Client: How does a binder grip a surface that mixes an exposed strand edge, greasy helical side chains and scattered charges? My target is 4a-hydroxytetrahydrobiopterin dehydratase from Tautonia, possibly just one domain of it, and I start from a 93-residue minibinder.

Target: MAKLRDDEIQARLASIRGWEHLGDMLVRTWQFASARRALEFVVQARGVSDRIGHYPEVVLGFRTVRIELNSRADGGLTEKDFELAAELNALPDDR

Starting binder: ERRFRRFRFEDAEVEIDVDFRPNPESPPGGLDLIIDFRGDGDEEAREQLRRLKRFLRRIFEFDGEEVEIEVEEDEDRYRLRFRIFDDEEEEEE

Predicted structure:
């Protein structure tokens, strides 16, 4: 998977609402009404990651989930990072 | 091609690589998960496990959820089974 240029990254950010480009990562944090909801989201995110074959770093906090995407093996962000971000955004919005 | 999920726990002073998945033998209802953790079988690994267990219990108990946490240790591998018992009214059938 080819590393994206900066202009390609900026163009794609518009299609993944809620994500930030920080260094070599895409980052988003979800807030939940309960710890149970947060953990259920992590399970769903695991399923998406398995389906795509691309895996994030996941940070479970108090009623929060922060997801950090990167493709450091490819030298920077790739289409896989944006694909995974979009799929995570499509998960049910029942927080 | 690693299929293991990298996972961190904020505010628990724990950063470990875990494999986090639903328990395939779980009865319907509730939340039943397996968290596999690899350590060196030393005191540091056990301390990280204790912090993880305390963190998970704390965040769910704050919400009034009753949780059950079981730990198995086999050499350098740790398995934490995390369960939240469901009310019948919360079941998705």
């Amino acid at each position: 998977m080819a590393k994206l240029r900066d202009d390609e990254i900026q163009a794609r950010l518009a299609s993944i609402r809620g994500w930030e480009h920080l260094g070599d990562m895409l980052v988003r944090t979800w807030q939940f009404a309960s710890a149970r909801r947060a953990l259920e989201f992590v399970v769903q995110a695991r399923g998406v990651s398995d389906r795509i074959g691309h895996y994030p770093e996941v940070v479970l906090g108090f009623r929060t989930v922060r997801i950090e995407l990167n493709s450091r093996a490819d030298g920077g962000l790739t289409e896989k990072d944006f694909e995974l971000a979009a799929e995570l955004n499509a998960l049910p919005d029942d927080r | 091609e690693r299929r293991f999920r990298r996972f961190r726990f904020e505010d628990a002073e724990v950063e470990i690589d875990v494999d986090f998945r639903p328990n395939p033998e779980s009865p319907p209802g509730g939340l039943d998960l397996i968290i596999d953790f690899r350590g060196d079988g030393d005191e540091e690994a056990r301390e990280q496990l204790r912090r993880l267990k305390r963190f998970l219990r704390r965040i769910f108990e704050f919400d009034g959820e009753e949780v059950e946490i079981e730990v198995e240790e086999d050499e350098d591998r740790y398995r934490l089974r995390f369960r939240i018992f469901d009310d019948e009214e919360e079941e998705e059938e």

Consultant: It has to supply backbone hydrogen bonds and cover the nonpolar patches without stranding a charge. All structures and outcomes here are computed, not measured, with each mutation's effect inferred from a prediction of the interface.

Client: With arginine 3 to isoleucine and phenylalanine 82 to histidine, is the binder predicted to bind more tightly?

Consultant: No, predicted binding is essentially unchanged, so the starting design stays. Binder Ile3, in a loop, rests on target Tyr55, which the arginine only grazed. His82, on a strand, gives up the phenylalanine's contact with target Leu39. Gain and loss may cancel.

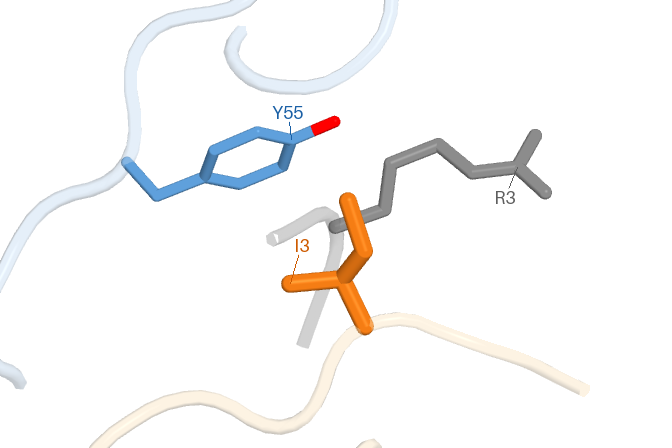
Arginine 3 to isoleucine beside target Tyr55, with the old side chain gray, the new one orange and target residues blue. The close-ups each come from a single predicted structure, whose polar contacts are dashed; only those that persist from model to model count as bonds in the text.

Client: Do phenylalanine 60 to tryptophan and aspartate 63 to asparagine make a better or a worse binder?

Consultant: A far worse one, by prediction, with no reliable placement on the target. In the starting binder's helix, Phe60 lies against target Ala35, Arg36 and Leu39. Binder Asp63 hydrogen-bonds to the backbone of target Ala35 and forms a salt bridge with target Arg63. Either the extra bulk or the lost charge could be responsible.

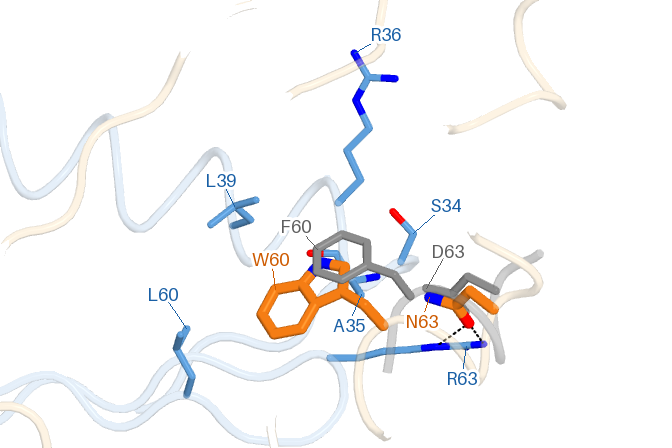
Phenylalanine 60 to tryptophan and aspartate 63 to asparagine, with target Ala35, Arg36, Leu39 and Arg63.

Client: Are arginine 6 to lysine and phenylalanine 20 to asparagine neutral together?

Consultant: No, they are predicted to be very detrimental, and the docking becomes uncertain. Binder Arg6 pairs with target Val58 through its backbone, which lysine could also do. I suspect position 20, on the second strand, where a small polar group replaces a ring covering target Leu39, Val42 and Val43.

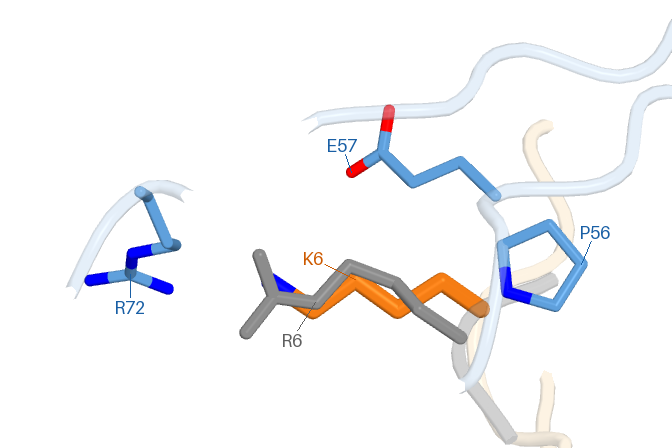
Arginine 6 to lysine near target Pro56 and Glu57.

Client: Any binding penalty from aspartate 63 to phenylalanine with glutamate 90 to arginine?

Consultant: Yes, a large predicted penalty, with no dependable pose. Binder Glu90, in the tail, has no lasting target contact to lose. The likelier cause is position 63, since a phenyl ring can make neither the aspartate's hydrogen bond nor its salt bridge.

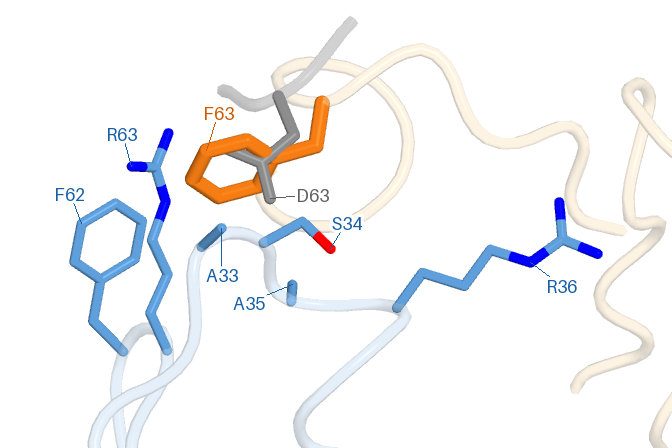
Aspartate 63 to phenylalanine, overlaid on the earlier pose, near target Ser34, Ala35 and Arg63.

Client: Does combining glutamate 10 to glycine with phenylalanine 60 to asparagine damage binding?

Consultant: It does; predicted binding suffers. Binder Gly10, in a loop, keeps the backbone hydrogen bond to target Leu60 but no longer touches target Gly61. Binder Asn60 loses the ring's contacts with target Ala35, Arg36 and Leu39, probably because it is too small and polar for that patch.

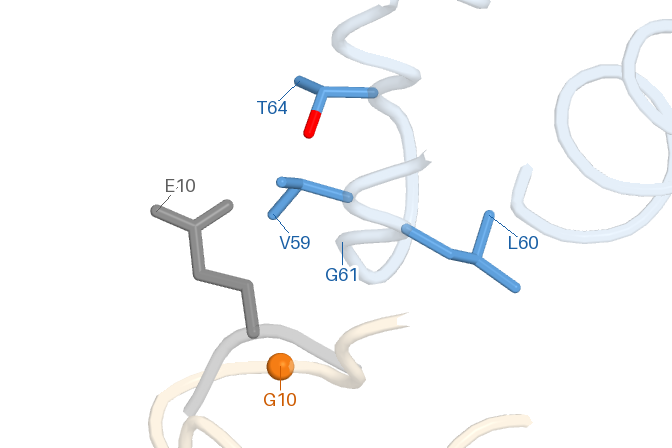
Glutamate 10 to glycine beside target Leu60, Gly61 and Thr64.

Client: Is binding tighter with phenylalanine 9 to leucine and aspartate 63 to tryptophan?

Consultant: No; it is predicted to be far weaker, and the binder finds no convincing position. Binder Phe9, on the first strand, contacts target Leu60, as a leucine plausibly could. Another severe loss accompanying the removal of binder Asp63 points toward that residue, without isolating it.

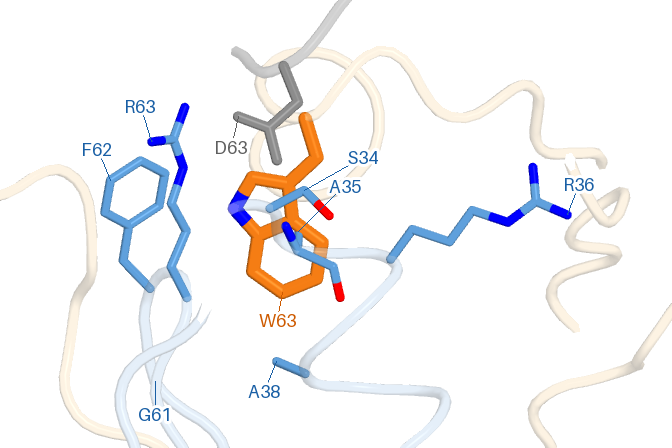
Aspartate 63 to tryptophan, overlaid on the earlier pose, near target Ser34, Ala35, Phe62 and Arg63.

Client: Better or worse with aspartate 86 to serine and glutamate 90 to leucine?

Consultant: Neither; predicted binding stays comparable, and the starting design remains. Binder Ser86 gives up a salt bridge to target Arg36, while position 90 stays out of contact. That bridge seems dispensable, as ion pairs on exposed loops often are.

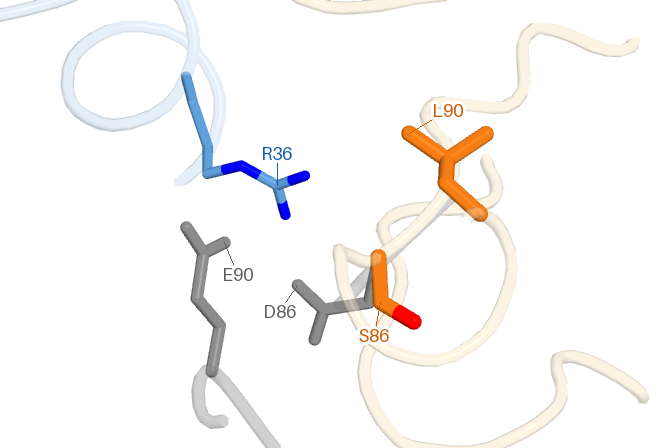
Aspartate 86 to serine and glutamate 90 to leucine, with target Arg36.

Client: Is arginine 6 to glutamate with arginine 21 to lysine a neutral change?

Consultant: Yes, neutral in the prediction, and not carried forward. Binder Glu6 puts a negative charge near target Glu57 but keeps the backbone bond to target Val58, so strand pairing appears to matter more than charge here. Binder residue 21 only brushes target Arg46 in either form.

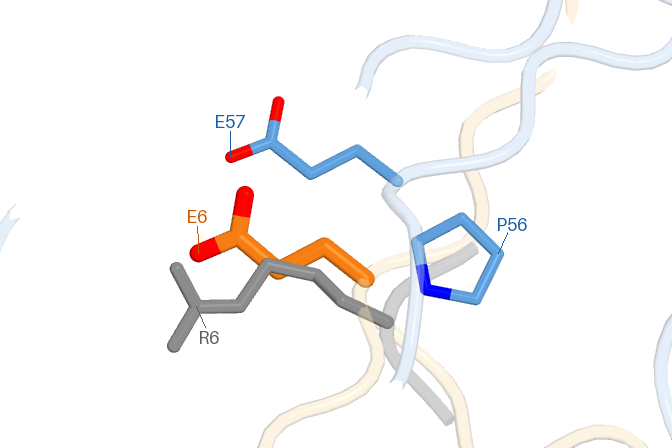
Arginine 6 to glutamate beside target Pro56 and Glu57.

Client: Is there a penalty for arginine 5 to phenylalanine with phenylalanine 9 to leucine?

Consultant: None; it's a large predicted bonus, and this becomes the best design so far. Binder Arg5, on the first strand, only skimmed target Tyr55 and Pro56. Phe5 settles among target Val42, Arg46, Tyr55 and Val58, while binder Leu9 keeps the contact with target Leu60. Filling that largely nonpolar hollow is the likely gain, though the mutations come together.

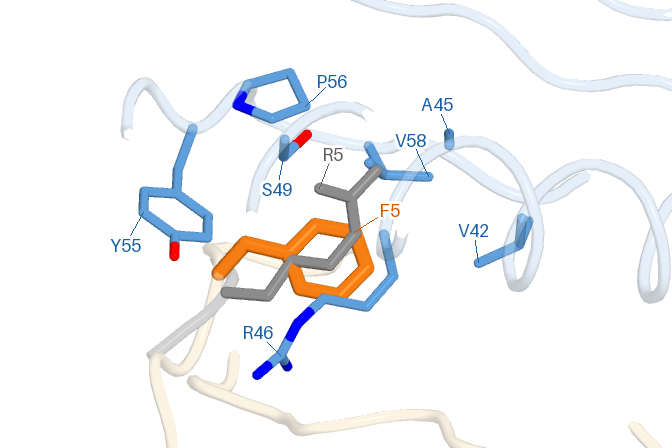
Arginine 5 to phenylalanine among target Val42, Arg46, Tyr55 and Val58.

Client: Do leucine 31 to valine and glutamate 65 to threonine harm binding?

Consultant: They do; predicted binding suffers badly against the best design so far. Binder loop residue 31 trades contact with target Glu40 for target Arg36, and binder residue 65 has no stable contact before or after. These small shifts don't explain so large a drop.

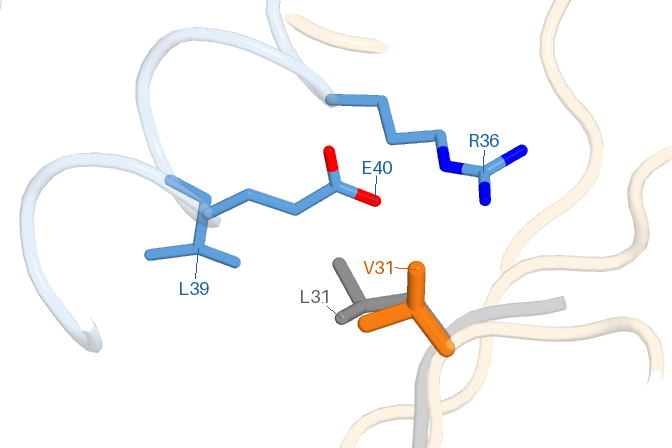
Leucine 31 to valine near target Arg36, Leu39 and Glu40.

Client: Does the variant with glutamate 1 to aspartate and phenylalanine 60 to tyrosine bind more tightly?

Consultant: No; predicted binding is far weaker. Binder residue 1 stays clear of the target. Binder Tyr60 keeps the ring's contacts and adds a hydrogen bond to the backbone of target Ala35, but binder Ile59 loses target Ala35 and binder Asp63 loses target Ser34. Accommodating the hydroxyl may disturb its neighbours.

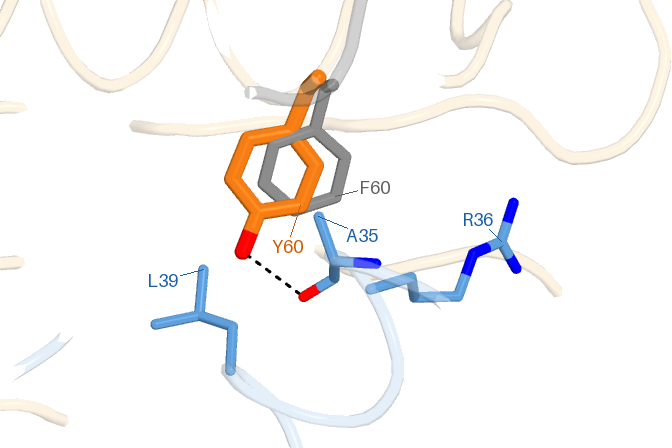
Phenylalanine 60 to tyrosine against target Ala35, Arg36 and Leu39.

Client: Would leucine 9 to phenylalanine and glycine 30 to alanine give a better or a worse binder?

Consultant: A worse binder, as modelled. The restored binder Phe9 only grazes target Leu60, where leucine sat against it, so leucine may fit this version better. Binder loop residue 30 stays at the fringe of target Arg36, though its part can't be excluded.

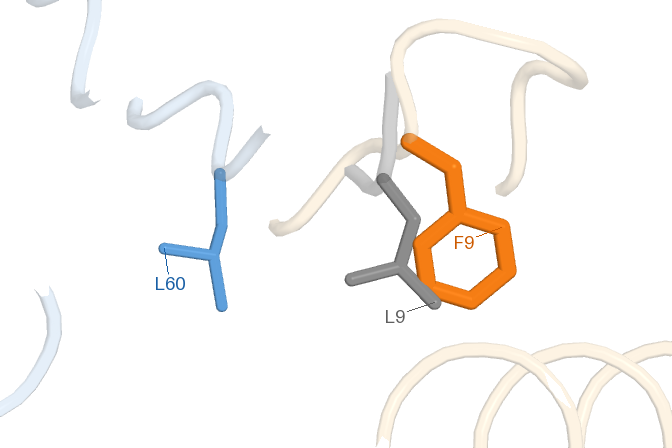
Leucine 9 to phenylalanine beside target Leu60.

Client: Are arginine 3 to glycine and aspartate 19 to valine neutral?

Consultant: No, they are predicted to be detrimental. Binder Gly3 loses the arginine's packing against target Tyr55, and binder Val19, on the second strand, cannot keep the aspartate's salt bridge to target Arg46. Either loss could matter.

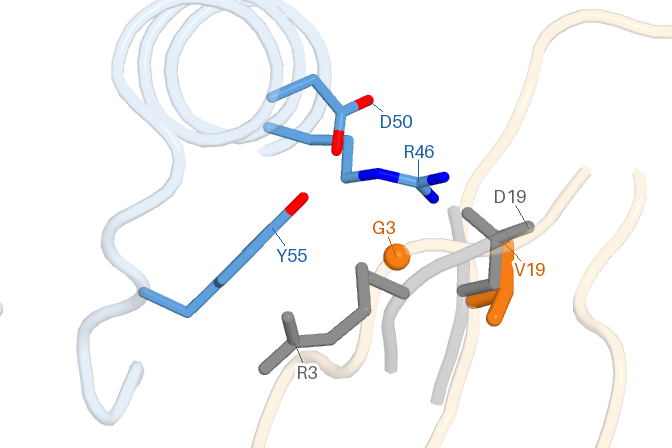
Arginine 3 to glycine and aspartate 19 to valine, with target Arg46, Asp50 and Tyr55.

Client: Any penalty from arginine 3 to glycine with phenylalanine 62 to arginine?

Consultant: None; it's a predicted bonus, giving a new best design so far. Binder Gly3 now makes backbone hydrogen bonds to target Asp50 and Tyr55, perhaps helped by its flexibility. Binder Arg62, on the helix, lies against target Phe62 as the ring did, and binder Asp63 joins it. Since Gly3 appears in both trials, the previous decline more likely reflects losing binder Asp19.

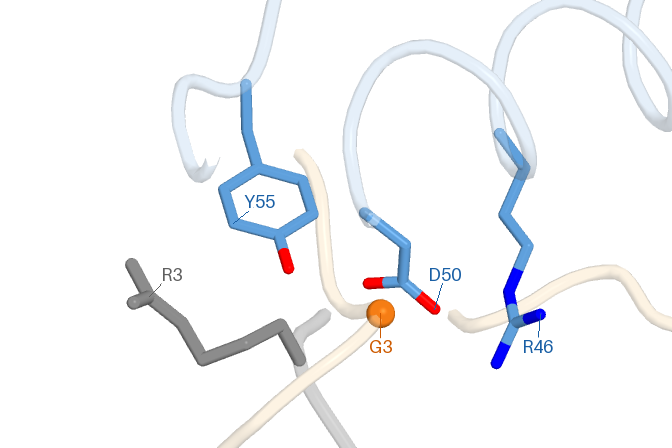
Arginine 3 to glycine near target Arg46, Asp50 and Tyr55.

Client: Is binding damaged by leucine 9 to phenylalanine with glutamate 10 to asparagine?

Consultant: It is; predicted binding declines. Binder residue 9 makes only glancing contact either way. Binder Asn10 keeps the backbone bond to target Leu60 but loses the glutamate's contact with target Gly61 and its hydrogen bond to target Thr64, possibly for lack of reach.

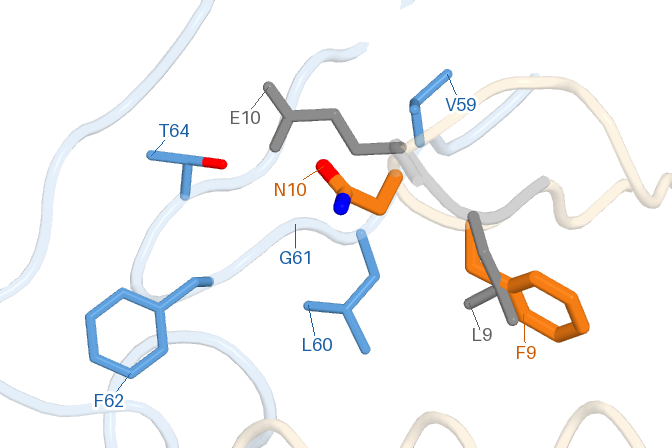
Leucine 9 to phenylalanine and glutamate 10 to asparagine, along target Val59, Leu60, Gly61 and Thr64.

Client: Do aspartate 63 to leucine and glutamate 65 to aspartate tighten binding?

Consultant: No; it is predicted to be far weaker. Binder Glu65 was only marginally near target Arg36, but Leu63 forfeits the aspartate's whole network with target Ser34, Ala35, Phe62 and Arg63. Leucine has a similar shape, which suggests that the carboxylate is what counts.

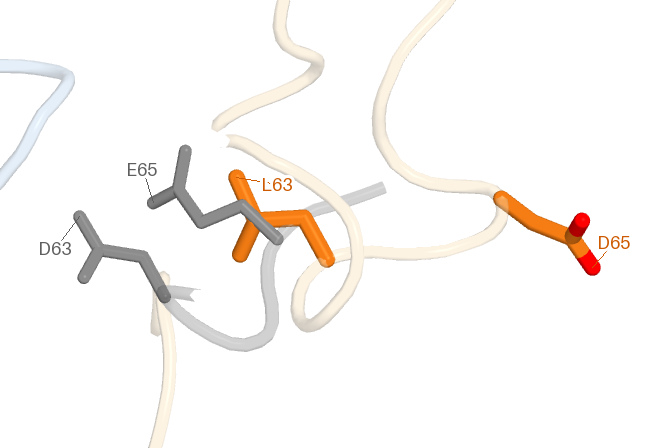
Aspartate 63 to leucine and glutamate 65 to aspartate, with the old binder overlaid on the new pose and no target residue near enough to draw.

Client: Better or worse with glutamate 10 to arginine and phenylalanine 20 to methionine?

Consultant: Worse, by prediction. Binder Arg10 loses the backbone bond to target Leu60 and touches target Tyr55 instead, and binder Arg8 loses its salt bridge to target Glu68. Binder Met20 keeps target Leu39 but swaps Val42 for Glu40. The binder appears to have shifted, and either mutation could be responsible.

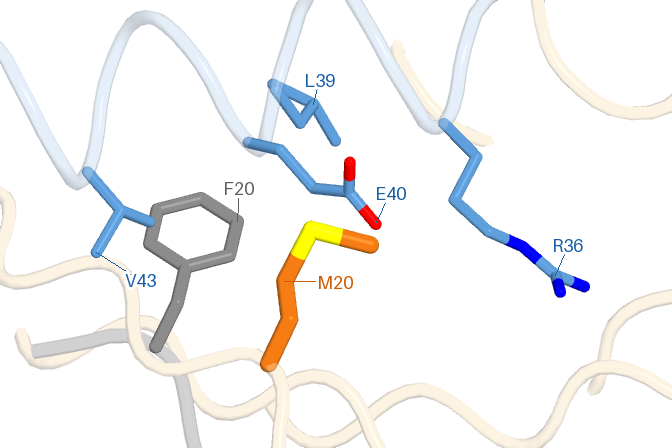
Phenylalanine 20 to methionine, with the old binder overlaid on the new pose, near target Leu39, Glu40 and Val43.

Client: Are phenylalanine 20 to isoleucine and glycine 30 to valine neutral?

Consultant: No, they are predicted to be beneficial, and both are kept. Binder Ile20 rests on target Val43 in place of Leu39 and Val42, while binder Val30 gives up the glycine's backbone hydrogen bond to target Arg36. The contacts don't explain the gain, although isoleucine's preference for strands might contribute.

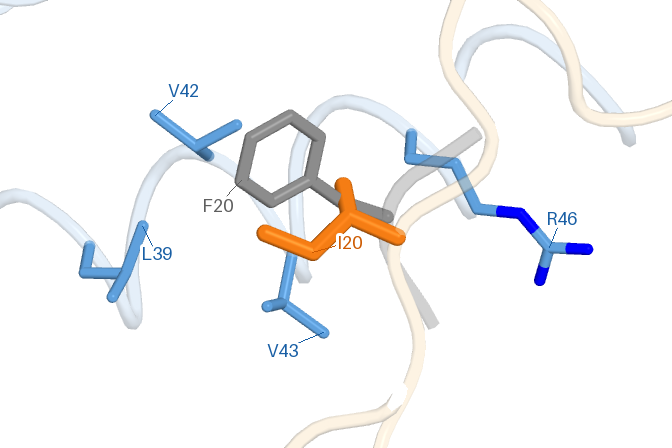
Phenylalanine 20 to isoleucine near target Leu39, Val42, Val43 and Arg46.

Client: Which design comes out best overall?

Consultant: That one, which is predicted to bind far better than the start, with a confidently modelled interface. It carries binder Gly3, Phe5, Leu9, Ile20, Val30 and Arg62.

Final binder: ERGFFRFRLEDAEVEIDVDIRPNPESPPGVLDLIIDFRGDGDEEAREQLRRLKRFLRRIFERDGEEVEIEVEEDEDRYRLRFRIFDDEEEEEE

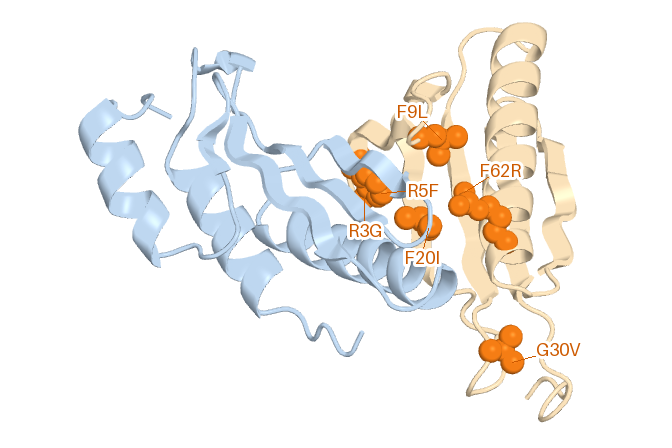
The whole final complex, with the target pale blue, the binder pale orange and side chains that differ from the start as orange spheres.

Client: So what does this target want from a binder?

Consultant: Every mutation comes paired, so individual roles are inferences. The predictions favor a binder strand whose positions 6, 8 and 10 pair through the backbone with target Val58 and Leu60. Along it, they favor phenylalanine at 5 for the hollow by target Val42 and Tyr55, leucine at 9 and glutamate at 10. Facing the target's helix, they favor aspartate at binder position 19 for target Arg46, a nonpolar residue such as isoleucine at 20, and phenylalanine at 60. Binder position 63 seems to need aspartate, to meet the backbone of target Ala35 and the charge of target Arg63.

The charge at binder position 6 and the salt bridge from 86 look negotiable. The predictions argue against removing the carboxylate at binder position 10, 19 or 63, putting a small polar residue at 20, or making the side chain at 60 larger or more polar.